User: How does this 63-residue minibinder sit on its target, a 3-hydroxyacyl-CoA dehydrogenase family protein from Alphaproteobacteria?

Target: MATAPEIDAAIIHGLALRLPILGVFAKADFTGLALSQAILSNKSYAPPPVRGRSDVLDKLVADGRTGVLAGAGYYDWPQEPAALFEARDRRLIALKQAMREIGTMAGLERDA

Starting design: SMSPEDKYVEKSLDAVLNLVRLGHMSAEEALSFLDWLGKKYSGNKYARRMIRIYKSIVRFLAQ

Structure prediction before any mutation:
């Protein structure tokens, strides 16, 4: 099991960092919906009690709306994909720098 | 730069979190997939560490 500092670091600098910039749907479009659908339909791992399915995700993929690289997913993305990834990265870097300057309570030095 | 294998694992971990947060995948289902991914990449130290961390995140999200 990962330690508390490992979990907090991954949340702060990974998952949570992206949410203010992207939210959940735009984040999914940057990740790629074809991969998401493939994972959800993967038969190679142990069956869960209830296997998830999304008619919305299936429809998006069937319509070719597989995310930023395809020019559309949950959102329309008319800009060039490279420019969109660069714009996301620039915003993430700026936010990460601000967090380093402010500091986080999980990173607070506790020894004296 | 990261290897293609490391990139695939990271992207898969990100996609699993997307699926859980969007309500398309339960935490139990996600943990099963991550167990499989961990077995598949058991020889990759970076992948093992990242998968261990993401399993813990999924468990905390299920509270």
């Amino acid at each position: 099991m990962a330690t508390a500092p490992e979990i907090d670091a991954a949340i702060i600098h990974g998952l949570a960092l992206r949410l203010p910039i992207l939210g959940v749907f735009a984040k999914a479009d940057f990740t790629g919906l074809a991969l998401s659908q493939a994972i959800l339909s993967n038969k190679s791992y142990a069956p869960p009690p209830v296997r998830g399915r999304s008619d919305v995700l299936d429809k998006l993929v069937a319509d070719g709306r597989t995310g930023v690289l395809a020019g559309a997913g949950y959102y329309d993305w008319p800009q060039e994909p490279a420019a969109l990834f660069e714009a996301r990265d620039r915003r993430l870097i700026a936010l990460k720098q601000a967090m380093r300057e402010i500091g986080t309570m999980a990173g607070l030095e506790r020894d004296a | 730069s990261m290897s293609p294998e490391d990139k695939y694992v990271e992207k898969s971990l990100d996609a699993v979190l997307n699926l859980v947060r969007l309500g398309h995948m339960s935490a139990e289902e996600a943990l099963s997939f991550l167990d499989w991914l961990g077995k598949k990449y058991s020889g990759n130290k970076y992948a093992r560490r990242m998968i261990r961390i993401y399993k813990s995140i999924v468990r905390f999200l299920a509270q």

Advisor: The structures and binding effects here all come from computation, so they are plausible estimates, not measurements. The binder's first helix lies along the target's Leu15, Val24, Phe25, Thr31, Leu35 and Ile39. Its second meets the target loop around Tyr45, and its third reaches the target's Ile7 and Ile11.

User: The first trial is Lys11Arg. The binder's lysine rests against the target's Thr31 and Leu35. How does the variant fare?

Advisor: About equally, by prediction, so the starting design stays. Arginine keeps the Leu35 contact and hydrogen-bonds to Thr31's backbone. Either long, positive side chain seems to serve.

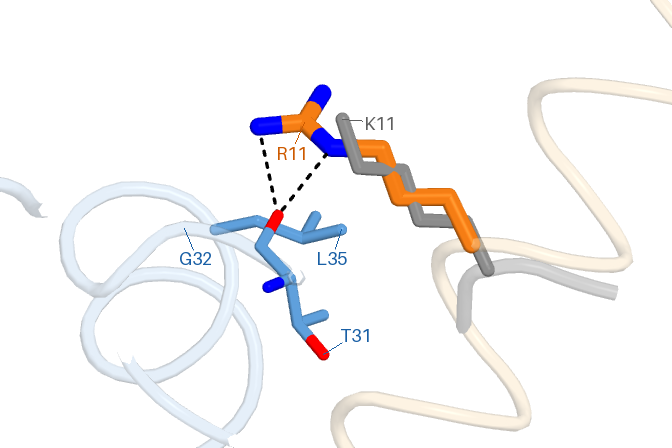
Lys11Arg near the target's Thr31 and Leu35, with the old side chain gray, the new one orange and target residues blue. Only one of the repeated predictions is pictured each time, with dashes for its possible hydrogen bonds; the description keeps to bonds found in a majority of the models.

User: Predict the consequence of Ala15Met + Arg49Lys + Arg52Phe. On the target, Ala15 touches Leu35, Arg49 grazes Glu6, and Arg52 meets Met1 and forms a salt bridge with Glu6.

Advisor: Weaker engagement is expected. No reliable bound arrangement emerges. Crowding at position 15 or losing the salt bridge could be responsible, but the mutations cannot be judged separately.

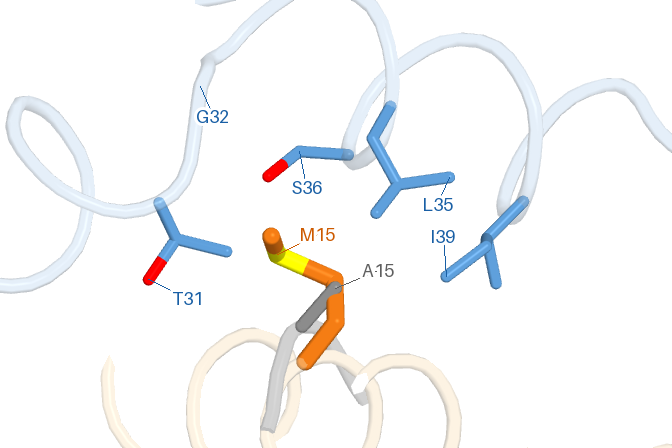
Ala15Met beside the target's Thr31, Leu35 and Ile39.

User: Arg21 only brushes the target's Val24. Can Arg21Leu out-bind the starting design?

Advisor: Yes, it is predicted to, and it becomes the best design so far. Leucine settles against Val24, probably suiting that nonpolar surface better than a charged group does. The binder's third helix also gains contacts with the target's Ala10 and Ile11 while losing those with Met1 and Ala2.

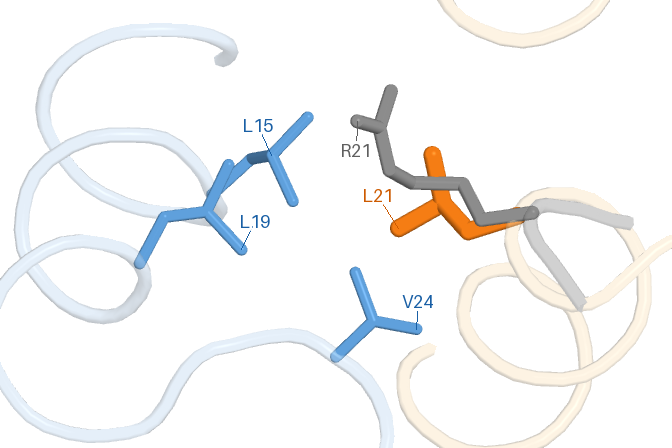
Arg21Leu among the target's Leu15, Leu19 and Val24.

User: Leu22 nestles against the target's Val24, Phe25 and Tyr74. Does binding get worse or better with Leu22Ile?

Advisor: Worse, the prediction suggests. Isoleucine keeps Val24 and Phe25 but misses Tyr74, and the third helix's recent gains disappear. Branching closer to the backbone may spoil the fit.

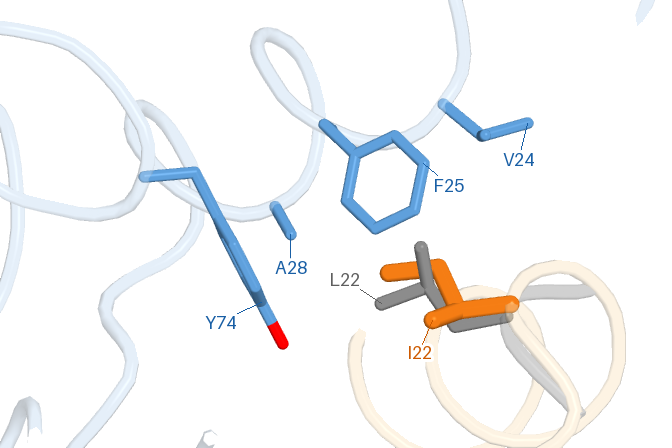
Leu22Ile with the target's Val24, Phe25 and Tyr74.

User: How does Ala15Leu compare with the best design so far? The alanine touches the target's Leu35.

Advisor: It is predicted to fare far worse, with no dependable placement on the target. Alanine probably lets the two helices approach closely, leaving too little room for leucine.

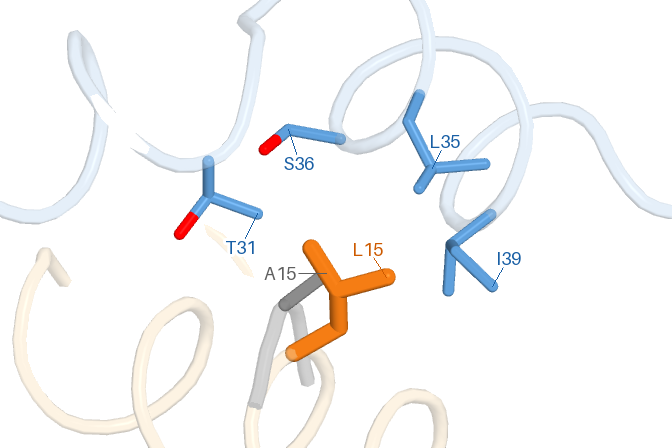
Ala15Leu facing the target's Thr31, Leu35 and Ser36.

User: Predict the effect of Ala15Met + Leu22Ile + Arg49Gln. Ala15 meets the target's Leu35, Leu22 meets its Val24, Phe25 and Tyr74, and Arg49 has no lasting partner.

Advisor: Much weaker engagement is expected, and the complex is too uncertain to read. Leu22Ile is unfavorable alone and methionine may crowd position 15, though each mutation's share is unknown.

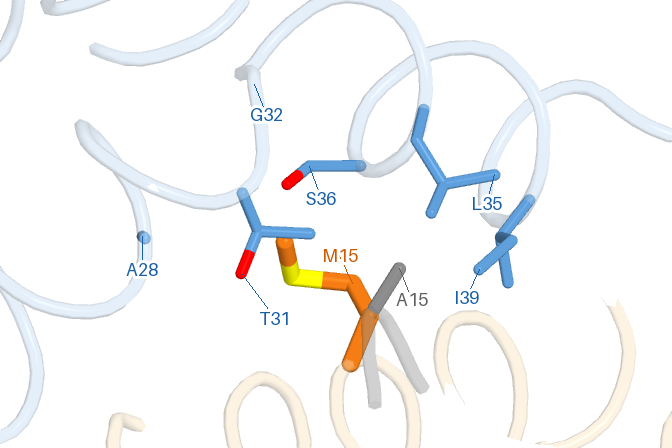
Ala15Met near the target's Ala28, Gly32 and Leu35.

User: Glu29 hydrogen-bonds to the target's Tyr45 and Gly52 backbone, and touches Pro48 and Arg51. Can Glu29Ile out-bind the best design so far?

Advisor: No, it is predicted to fall short. Isoleucine touches the target's Tyr45, Ala46 and Val50 but cannot form those hydrogen bonds. The binder's Trp36 also loses its bond to the target's Ser44 backbone. This loop seems to favor a polar partner here.

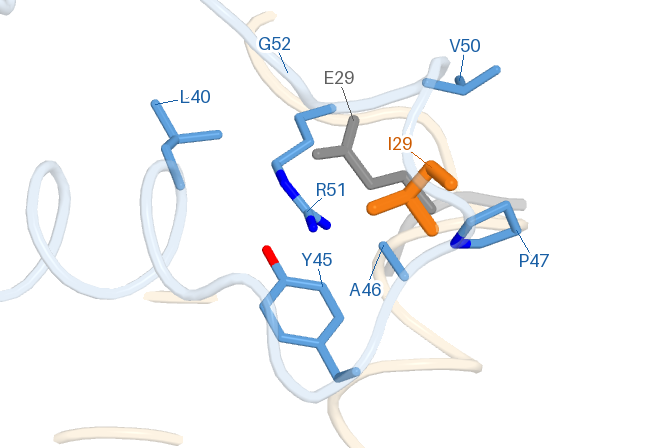
Glu29Ile beside the target's Tyr45, Val50, Arg51 and Gly52.

User: Is binding worse or better with Leu22Tyr + Ser32Asp + Arg49Lys? Leu22 contacts the target's Val24, Phe25 and Tyr74, Ser32 contacts its Tyr45, and Arg49 touches nothing consistently.

Advisor: Far worse, as modelled, without a trustworthy bound structure. Tyrosine may be too bulky, or aspartate's charge unwelcome beside the target's ring; the trial cannot tell which.

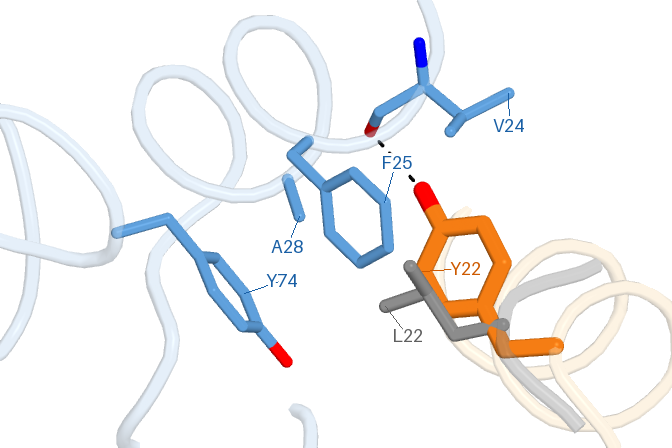
Leu22Tyr near the target's Val24, Phe25 and Tyr74.

User: How does Leu22Ser fare, replacing the leucine that meets the target's Val24, Phe25 and Tyr74?

Advisor: Worse, by prediction. Serine retains only Phe25. Together with the isoleucine result, this suggests the site needs both leucine's nonpolar bulk and its shape.

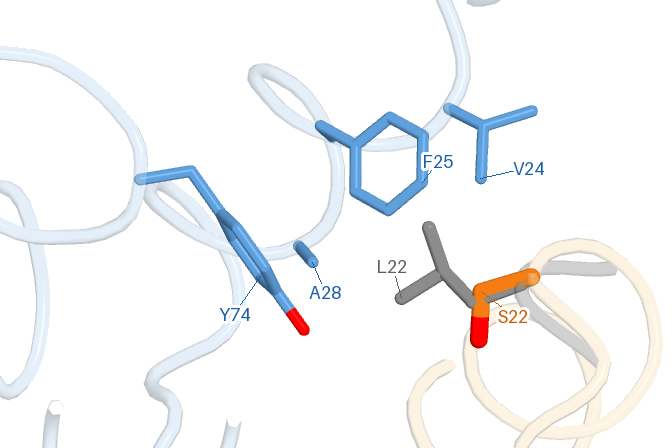
Leu22Ser with the target's Val24, Phe25 and Tyr74.

User: Leu19 lies against the target's Ser36, Ile39 and Leu40. Predict the consequence of Leu19Phe.

Advisor: Engagement is expected to be much weaker, and no convincing complex results. Phenylalanine is also hydrophobic, so its larger, rigid ring is the likely problem.

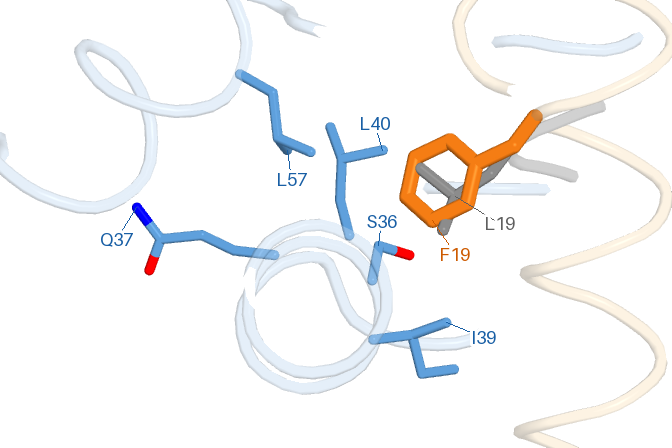
Leu19Phe among the target's Ser36, Ile39 and Leu40.

User: Ser56, in the third helix, touches the target's Ile7. Can Ser56Phe beat the best design so far?

Advisor: No, the prediction is roughly a tie, so Ser56 stays. The ring meets the target's Ala2 instead, apparently trading one modest contact for another.

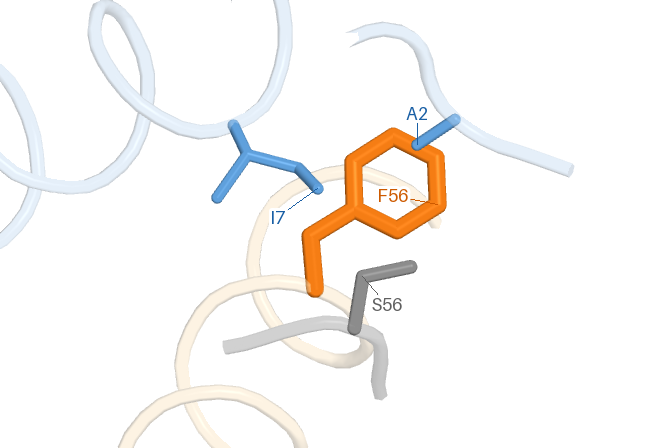
Ser56Phe near the target's Ala2 and Ile7.

User: His24, in a binder loop, hydrogen-bonds to the target's Ser54 and Tyr74. Does His24Asp make binding worse or better?

Advisor: Better, according to the prediction, so it joins Leu21 in the best design so far. Aspartate still touches Ser54 but loses both hydrogen bonds, so the contacts do not explain the gain.

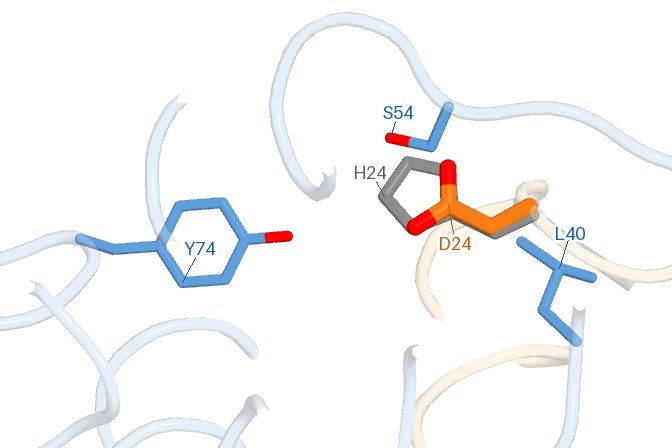
His24Asp with the target's Leu40, Ser54 and Tyr74.

User: How does Phe33Tyr + Ile53Glu fare? Phe33 leans on the target's Ile39 and Tyr45, while Ile53 skims its Ala2, Glu6 and Ala10.

Advisor: It is predicted to fare better, and both mutations carry forward. Tyrosine keeps the ring's contacts and adds the target's Asn42, a plausible neighbor for a hydroxyl. Glu53 just grazes the target's Ala10, and the binder's Arg52 loses its salt bridge with the target's Glu6. Neither mutation can be credited alone.

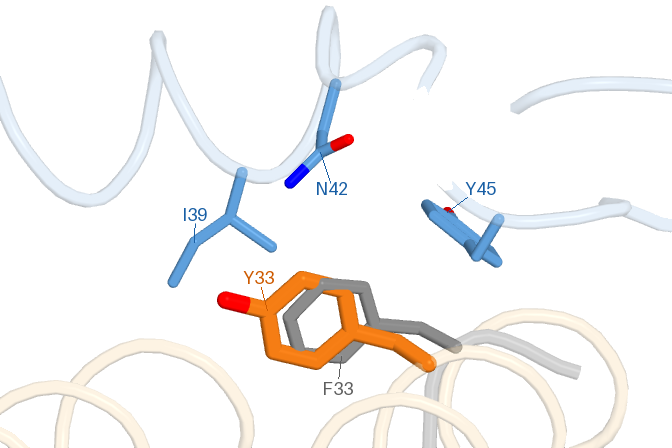
Phe33Tyr beside the target's Ile39, Asn42 and Tyr45.

User: Predict the effect of Ala15Gln + Leu21Ile. Ala15 touches the target's Leu35, and Leu21 now touches its Leu15.

Advisor: Much weaker engagement is expected. Gln15 hydrogen-bonds to the target's Ser36 and the backbones of Ala28 and Gly32, while Ile21 shifts to the target's Val24. However, the binder's Asn18 loses its hold on the target's Ala28 and Thr31. Despite its new bonds, glutamine may wedge the helices apart, though isoleucine could also contribute.

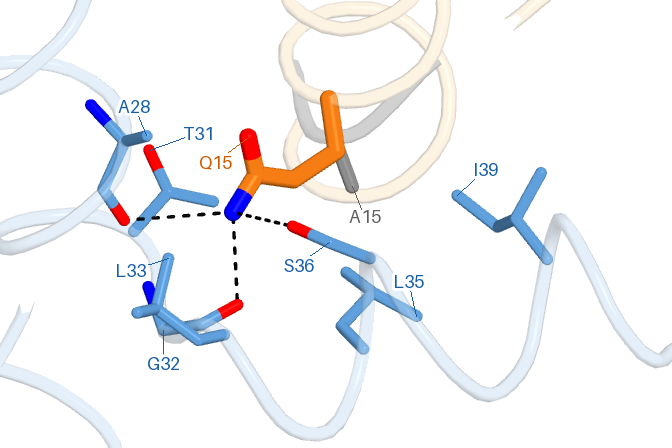
Ala15Gln among the target's Ala28, Gly32, Leu35 and Ser36.

User: Can Glu29Asp + Ser32Glu + Tyr33Phe out-bind the best design so far? On the target, Glu29 engages Pro48, Arg51 and Gly52; Ser32 meets Tyr45 and bonds to Ala46's backbone; and Tyr33 touches Ile39, Asn42 and Tyr45.

Advisor: No, it is predicted to fall far short. Asp29 and Glu32 only skim the target's Arg51 and Pro49, respectively, and Phe33 keeps just Ile39. The second helix largely releases the loop, perhaps because aspartate is too short or Glu32 too large.

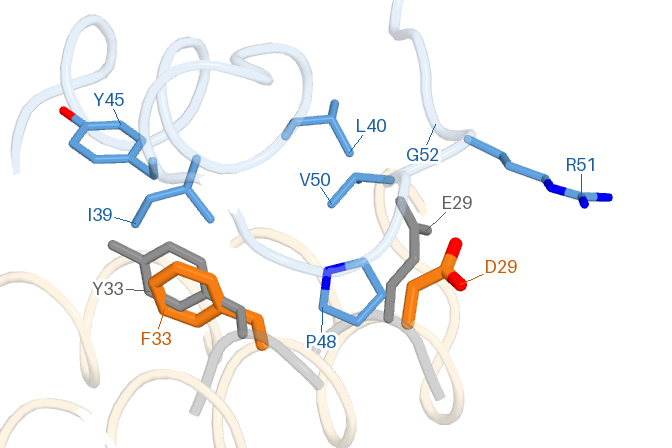
Glu29Asp and Tyr33Phe near the target's Ile39, Tyr45 and Arg51.

User: Is binding worse or better with Lys11Arg + Asp14Glu + Trp36Tyr? Lys11 touches the target's Thr31 and Leu35, Asp14 its Thr31, and Trp36 its Ser44 and Tyr45, bonding to Ser44's backbone.

Advisor: Better, as computed, and all three are kept. Arg11 bonds to Thr31's backbone, the longer Glu14 forms a salt bridge with the target's Arg18, and Tyr36 keeps both neighbors without the hydrogen bond. The binder's Glu53 also pairs with the target's Arg110, although the binder's Arg49 brings a like charge close. Lys11Arg alone ties in the earlier trial, so the salt bridges are a plausible but unproven explanation.

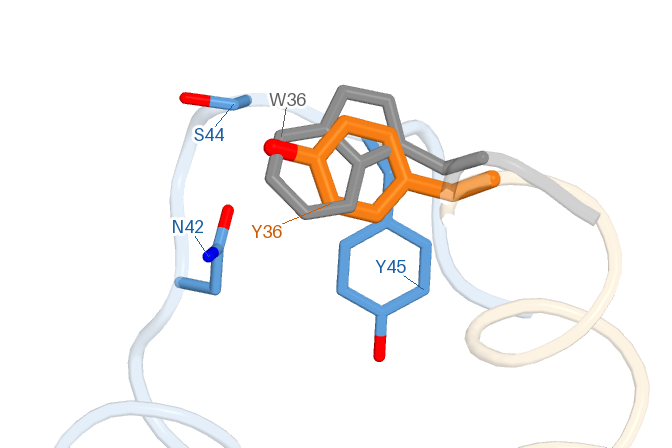
Trp36Tyr with the target's Asn42, Ser44 and Tyr45.

User: How does Ser26Pro + Ala27Ser + Ser32Ala fare? Ser26 and Ala27 have no stable partners, and Ser32 meets the target's Tyr45 and bonds to its Ala46 backbone.

Advisor: Better, by prediction, so all three stay. Pro26 rests against the target's Arg51 and Gly52 and may stiffen the binder's loop. Ser27 makes no lasting contact, while Ala32 keeps Tyr45, gives up the hydrogen bond and may steady its helix. Their individual contributions are unresolved.

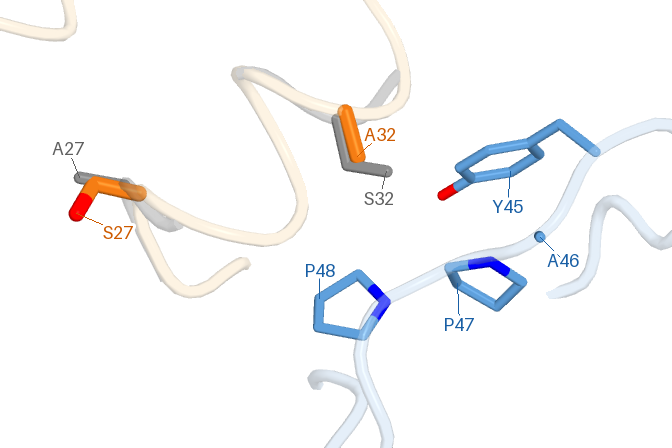
Ser32Ala and Ala27Ser near the target's Tyr45, Ala46 and Pro48.

User: Which design is best overall?

Advisor: That last one, predicted to bind far better than the start, with a confidently modelled interface. It carries Lys11Arg + Asp14Glu + Arg21Leu + His24Asp + Ser26Pro + Ala27Ser + Ser32Ala + Phe33Tyr + Trp36Tyr + Ile53Glu.

Final design: SMSPEDKYVERSLEAVLNLVLLGDMPSEEALAYLDYLGKKYSGNKYARRMIREYKSIVRFLAQ

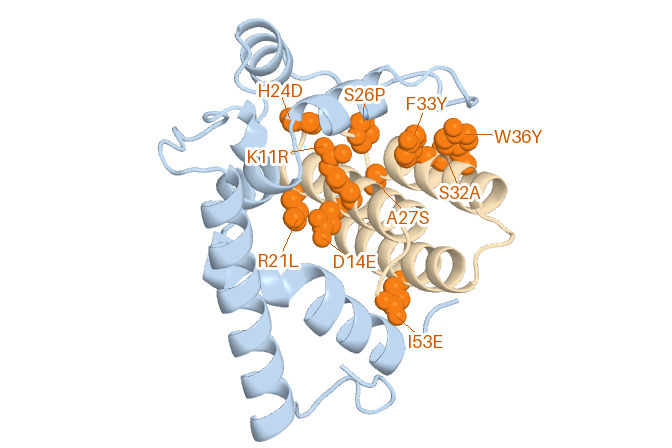
The whole final complex, with the target pale blue, the binder pale orange and side chains that differ from the start as orange spheres.

User: What does this target want from a binder?

Advisor: The predictions favor a close-fitting, nonpolar first helix: small Ala15 against the target's Leu35, and leucines at binder positions 19, 21 and 22 covering the target's Leu15, Val24, Phe25, Ile39 and Leu40. The binder's Asn18 adds hydrogen bonds, and its Ile57 and Phe60 cover the target's first helix.

Along the target's Tyr45 loop, they favor a long, acidic Glu29, a small residue at 32 and aromatic rings at 33 and 36. Aspartate is preferred to histidine at binder position 24. The binder's Pro26, and its Glu14 and Glu53 opposite target arginines, also appear useful, though they are tested only in combinations.

The predictions argue against enlarging Ala15, putting phenylalanine at 19, reshaping or shrinking Leu22, and making position 29 hydrophobic. Fit appears to matter more than extra bulk or extra hydrogen bonds.